# Fitting a minibinder to a transcobalamin-like domain

The target is a transcobalamin-like C-terminal domain-containing protein from the fish group Percomorphaceae, and the sequence may cover just one domain of it.

Target sequence: MMMNPALHSAALLLLLLLPGTLTQDPVPIDVVVVNSQHSTPLTYPTHVANRGILISALKRLMDSDENFKFTYTEDPNYGPYLKSVNGLAGSDKDRTYWELLVKTPDGKIIRPNVGIGCYIPSKNEKIILKFSKW

The site spans strand residues, including V32, K103, K126 and K130, and loop stretches S36 to P41 and T104 to I109.

The binder has 80 residues and begins without a reliable placement on the target.

Starting sequence: PPSKRLSAKIKAFTRDGKKYLLIKVYDSNGKLVKTYLVRYEDDNPNEVIDFIQDFLENGEYSSAEDFAEDLKILGFEVVQ

The predicted pose of the binder on its target:
């Protein structure tokens, strides 16, 4: 029994639409922690799911790297924001906080308009968590 | 891809008990455009050098001054 050429073409097209034929590789990023002057920042390679949000990658990193820890505070209106990294907490009393910065592969360091609960990293970005004062 | 790409040669030294990096920045033609002196505190200068090289290599800085400003944002003291 010979297959109809049109049916063969449709079967090939349906194969291309199967989930397994699309690339869903994790997106590689680095998390860079800056919390002292004149010292090398600490770099933690990790991945985020394709189109995944940054906080999910931070949780995965904490689960997989014993030396990386973070905490965050939930705000009902603004979502999660960083409270502490590697045991150092920001403080309103001391006017300190963990600043989110991003280095894109081809760009300068920028400050995103959104926090860790909304930021979607691109491939090979450096996610910079900087202990800063206001 | 932009044709303008900075590169750097970085050497570590110690003077008066303080640790420094001498950073020579070159344009895409290999011409020296700026030299910076940067303080560091880590005992392994190669890790700091590798970080700074990777940071520059992955950037499309239009000027050495933009690169130096980013180093200051990262907490490095750029002396001159």
């Amino acid at each position: 029994m010979m297959m109809n050429p049109a049916l063969h073409s449709a079967a090939l097209l349906l194969l291309l639409l199967l989930p397994g034929t699309l690339t869903q590789d994790p997106v590689p990023i680095d998390v860079v922690v800056v919390n002292s002057q004149h010292s090398t920042p600490l770099t933690y390679p990790t991945h985020v799911a394709n189109r995944g949000i940054l906080i999910s990658a931070l949780k995965r990193l904490m689960d997989s790297d014993e030396n990386f820890k973070f905490t965050y505070t939930e705000d009902p209106n603004y979502g999660p924001y960083l409270k502490s990294v590697n045991g150092l907490a920001g403080s309103d009393k001391d006017r300190t906080y963990w600043e989110l910065l991003v280095k894109t592969p081809d760009g300068k360091i920028i400050r995103p308009n959104v926090g860790i609960g909304c930021y979607i990293p691109s491939k090979n970005e450096k996610i910079i968590l900087k202990f800063s004062k206001w | 891809p932009p044709s303008k790409r900075l590169s750097a040669k970085i050497k570590a030294f110690t003077r008066d008990g303080k640790k420094y990096l001498l950073i020579k920045v070159y344009d895409s033609n290999g011409k020296l455009v700026k030299t910076y002196l940067v303080r560091y505190e880590d005992d392994n200068p190669n890790e700091v050098i590798d970080f700074i090289q990777d940071f520059l290599e992955n950037g499309e800085y239009s000027s050495a001054e933009d690169f130096a400003e980013d180093l200051k944002i990262l907490g490095f003291e750029v002396v001159q």

All structures and outcomes here are computed, with each change's effect inferred from a predicted interface rather than measured. Each design is made from, and compared with, the best so far, called the incumbent.

## 1. F51->V and E60->N

What happens if binder F51 shrinks to valine and E60 becomes neutral asparagine, when neither has dependable contacts? Predicted affinity falls. The binder still finds no settled position, so contacts cannot explain the loss.

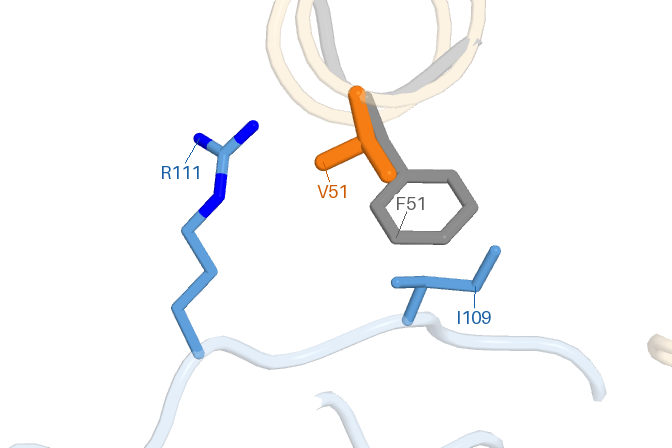
F51->V near target I109 and R111, designs superimposed, with the old side chain gray, the new orange and target residues blue. In every panel, a dashed line is a polar contact in that particular model; the description keeps to bonds found in a majority of the models.

## 2. G59->N and I73->L

Binder G59, in a loop, and I73, in the second helix, also lack established partners, so how do asparagine and leucine fare? The modelled interaction gets weaker. Placement remains uncertain, leaving the cause unclear, and the starting design stays the incumbent.

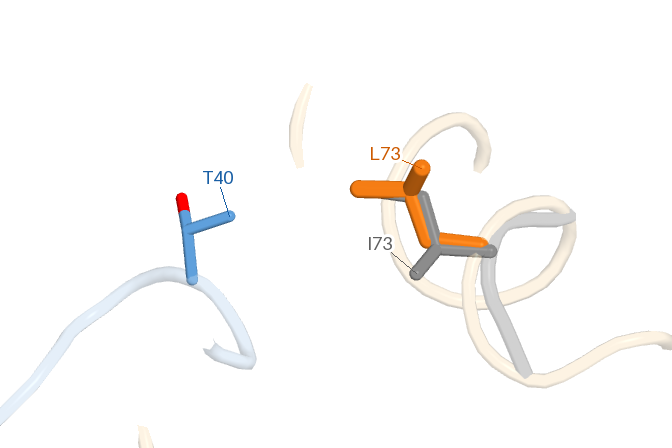
I73->L near target T40, designs superimposed.

## 3. E41->L and D66->E

Neither binder loop residue E41 nor second-helix D66 has a defined contact. What if one turns hydrophobic and the other grows longer?

Predicted affinity rises sharply, and both changes enter the new incumbent. The binder now docks clearly, with L41 grazing target Q37 and S39 and E66 resting against target K108. The longer acid may reach that lysine more easily, but neither change is tested alone.

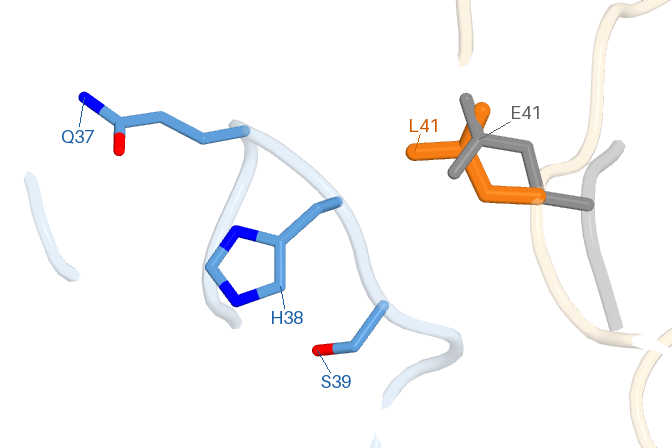
E41->L beside target Q37, H38 and S39.

## 4. F51->L and F55->Y

In the binder's first helix, F51 lies against target V32 and P41, and F55 against target K103, I109 and K126. What do leucine and tyrosine do here?

This design is expected to be a much weaker binder, and its docking becomes uncertain. Leucine may cover too little surface, or tyrosine's hydroxyl may be hard to bury.

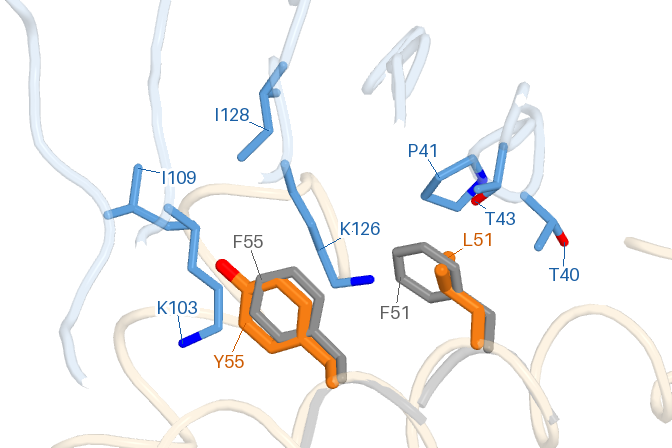
F51->L and F55->Y near target P41, K103, I109 and K126, designs superimposed.

## 5. F55->R and E60->H

Suppose binder F55, lying among target K103, I109 and K126, becomes arginine, while E60, touching target D106, becomes histidine. Which way does the prediction move?

The modelled interaction gets far weaker, and no reliable placement survives. A positive charge between lysines plausibly causes repulsion, though the histidine may contribute.

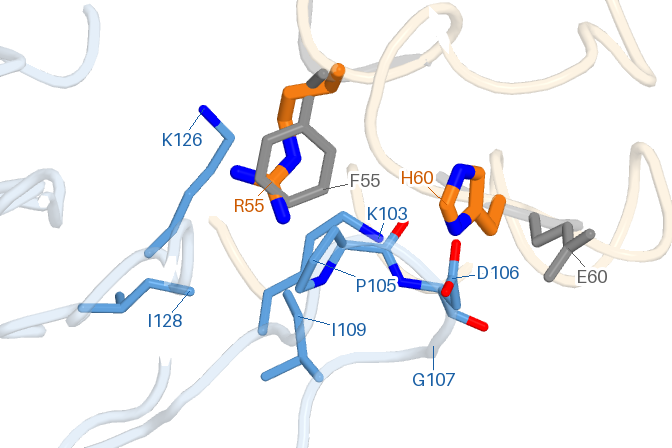
F55->R and E60->H near target K103, D106, I109 and K126, designs superimposed.

## 6. R15->K and V25->I

Binder strand residues R15 and V25 make no lasting target contact. What comes of conservative changes at both?

Predicted affinity rises, and both are carried forward. Neither new residue engages the target steadily, but binder D70 now leans on target K108. A small adjustment within the binder's fold could be responsible, although the contacts do not show how.

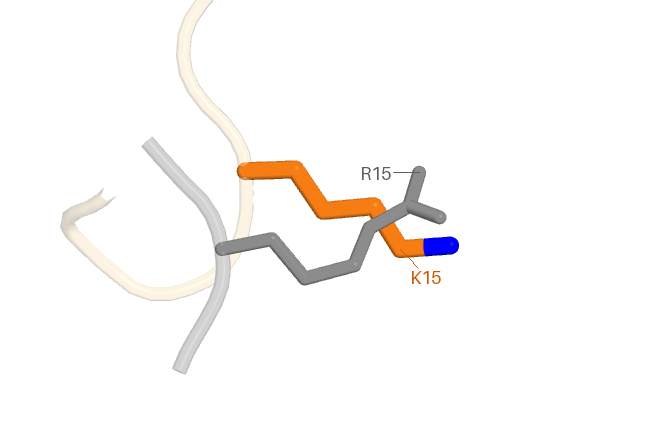
R15->K, with no target residue near enough to draw.

## 7. F55->E

Binder F55 touches target I109 and the lysines K103 and K126. How does a negative charge compare with the ring?

Predicted affinity falls steeply. E55 does form salt bridges with both lysines, but binder D54 loses its own with target K126. Binder F51 also leaves target V32, and binder L41 stops packing against target S39. Lysine has a long hydrocarbon stem, and covering those stems and I109 with a ring appears to be worth more than pairing the charges.

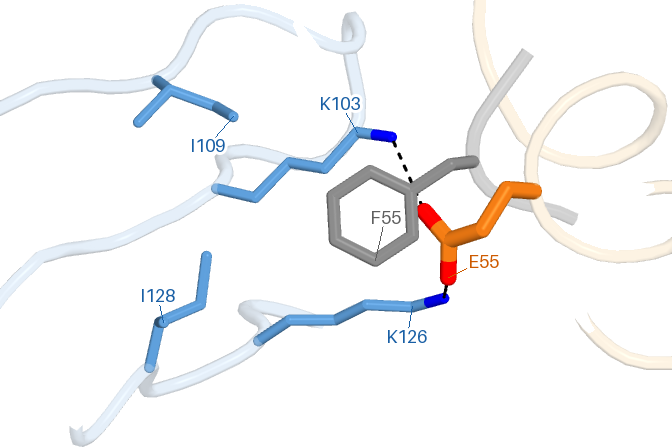
F55->E among target K103, I109, K126 and I128.

## 8. E60->I and K72->R

Binder E60 now only brushes target D106 and G107, while K72 has no regular partner. What follows from isoleucine and arginine?

The modelled interaction weakens greatly, and the binder loses its defined position. A branched hydrophobic residue might disturb the loop, but such sparse contacts explain little.

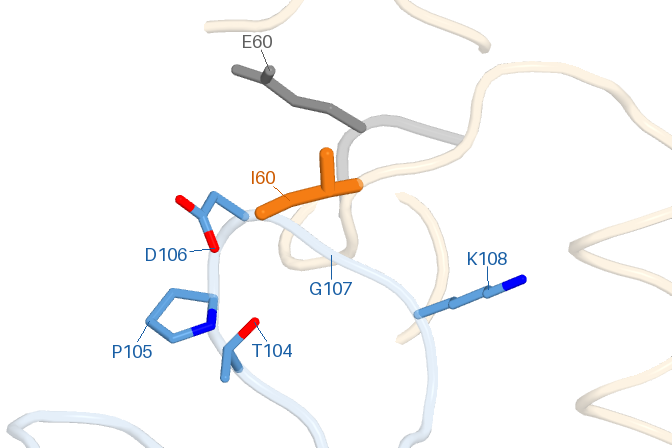
E60->I near target P105, D106 and G107, designs superimposed.

## 9. F55->Y and E66->F

Binder F55 sits against target K103, I109 and K126, and binder E66 forms a salt bridge with target K108. What if they become tyrosine and phenylalanine?

A far weaker binder is predicted, with no settled docking. Phenylalanine cannot keep the salt bridge, which may matter. Tyrosine again accompanies a loss, but again with another change.

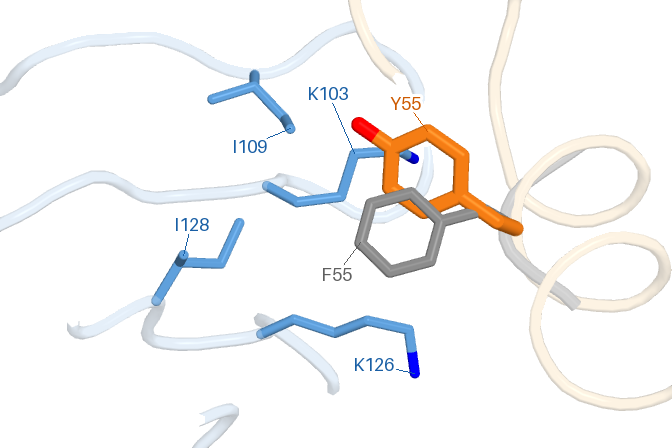
F55->Y near target K103, I109 and K126, designs superimposed.

## 10. N58->R

The backbone of binder N58, at the end of the first helix, hydrogen-bonds to target K103. How does a long, positive side chain fare?

Predicted affinity falls. R58 gains a salt bridge with target D30 but sits near positive target K126, while binder E60 approaches negative target D106. Binder D70 loses its packing against target K108 and its hydrogen bond to target I109. The repulsions and lost contacts probably outweigh the new bridge.

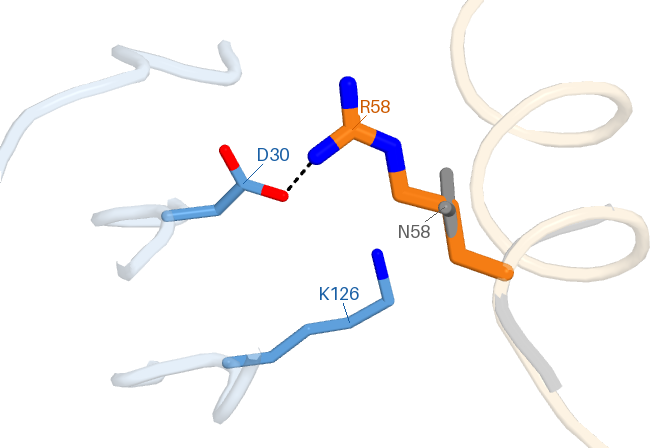
N58->R near target D30 and K126, designs superimposed.

## 11. Y61->H

Binder loop residue Y61 rests against target K103 and K108. What does a smaller, more polar ring do?

The modelled interaction gets much weaker. H61 merely skims K103, and binder E66 and D70 both stop packing against K108. The larger ring likely holds these lysines where the neighbouring binder residues can meet them.

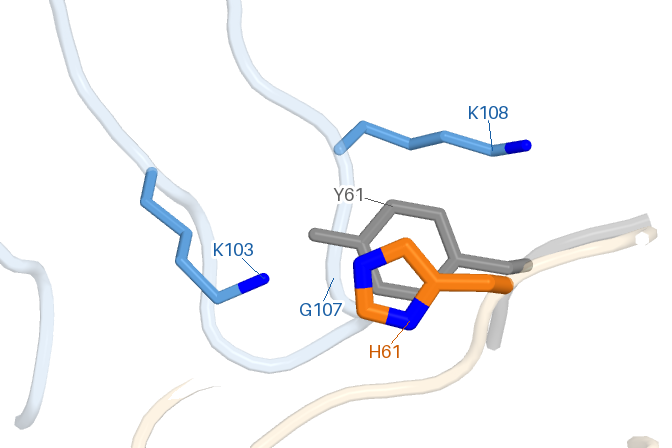
Y61->H beside target K103, G107 and K108.

## 12. K72->W and I73->F

Binder K72 has no steady partner, whereas I73 touches target I109 and hydrogen-bonds through its backbone to target K130. What if both become aromatic?

Predicted affinity drops heavily, and the placement becomes unreliable. Added bulk may keep the second helix from seating, though either change could be the cause.

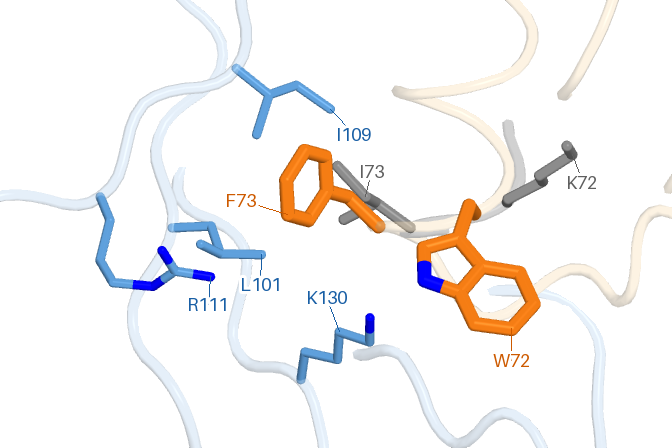
K72->W and I73->F near target L101, I109, R111 and K130.

## 13. F51->R

How does arginine compare with binder F51, which covers target V32 and P41? This design is expected to bind far more weakly, and it no longer docks in a defined way. Those nonpolar target residues probably offer nothing to repay the cost of burying a charge.

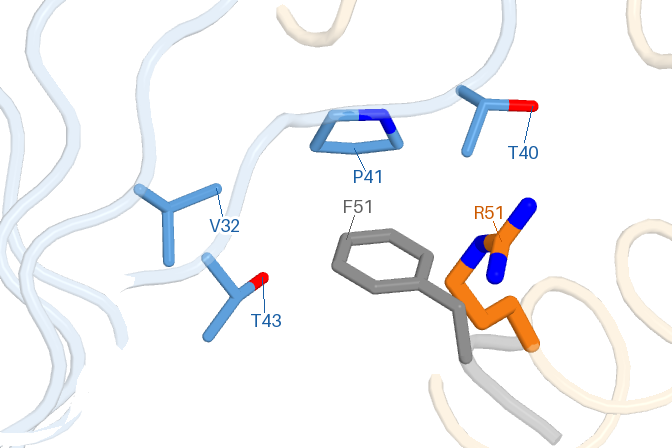
F51->R near target V32, T40, P41 and T43.

## 14. F51->S and D70->F

Binder F51 covers target V32 and P41, while binder D70 touches target K108 and I109 and hydrogen-bonds to the latter's backbone. What happens when one position gives up a ring and the other gains one?

The modelled interaction weakens sharply, leaving no dependable placement. Serine probably leaves the nonpolar patch uncovered, and phenylalanine's side chain cannot make aspartate's hydrogen bond. Their shares of the loss are unknown.

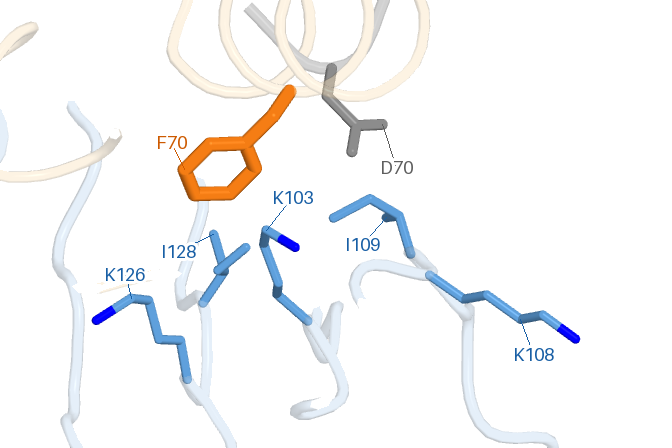
D70->F near target K103, K108 and I109.

## 15. E47->K

Binder E47, in the first helix, has no persistent target contact. What does reversing its charge do?

The design is expected to be a stronger binder and becomes the incumbent. K47 only grazes target T40, but binder R39 and L41 now lie against target H38, with L41 and H38 also hydrogen-bonded backbone to backbone. Binder L41 and D42 give up their hydrogen bonds to target S39. The gain may come from this shift along the target's loop.

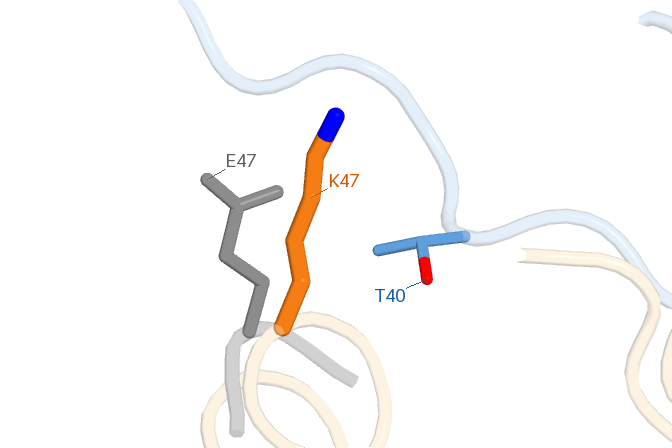
E47->K beside target T40.

## 16. F51->I

Binder F51 now spans target V32, T40 and P41. How does isoleucine, also hydrophobic, compare?

Predicted affinity falls a long way. Of those partners I51 keeps only P41, binder R39 and L41 lose target H38, and binder D54 comes near the like-charged target D30. Hydrophobicity alone seems insufficient without the ring's reach and breadth, which fits the other replacements tried here.

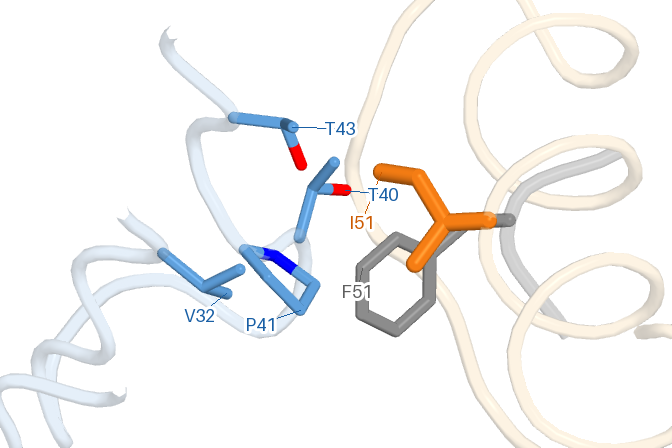
F51->I near target V32, T40, P41 and T43.

## What the target wants from a binder

Design 15 is the best overall, carrying R15->K, V25->I, E41->L, E47->K and D66->E. Its interface is confidently modelled, and its predicted affinity is far above the starting design's.

Final sequence: PPSKRLSAKIKAFTKDGKKYLLIKIYDSNGKLVKTYLVRYLDDNPNKVIDFIQDFLENGEYSSAEEFAEDLKILGFEVVQ

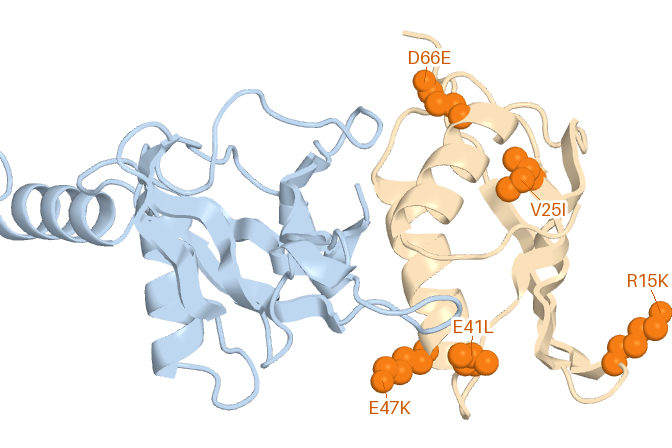
The final complex, with the target pale blue, the binder pale orange and side chains that differ from the start as orange spheres.

The predictions favor large aromatic side chains at the binder's core contacts: F51 over target V32, T40 and P41, F55 against target K103, I109 and K126, and Y61 against target K103 and K108. Single changes support each choice.

Around these rings, the favored design uses acids, with binder D54 bridging to target K126, binder E66 bridging to target K108, and binder D70 bonding to the backbone of target I109. Aliphatic binder I73 and L74 also cover I109, while binder R39, L41, G75 and E77 gather around target H38. These roles rest mainly on the modelled structure and on paired changes, whereas the preference for lysine over glutamate at binder position 47 is tested alone.

The predictions argue against shrinking the core rings or replacing them with charges, even when a salt bridge is on offer. They also disfavor arginine at binder position 58, beside target K126, and, less certainly, new aromatic bulk along the second helix.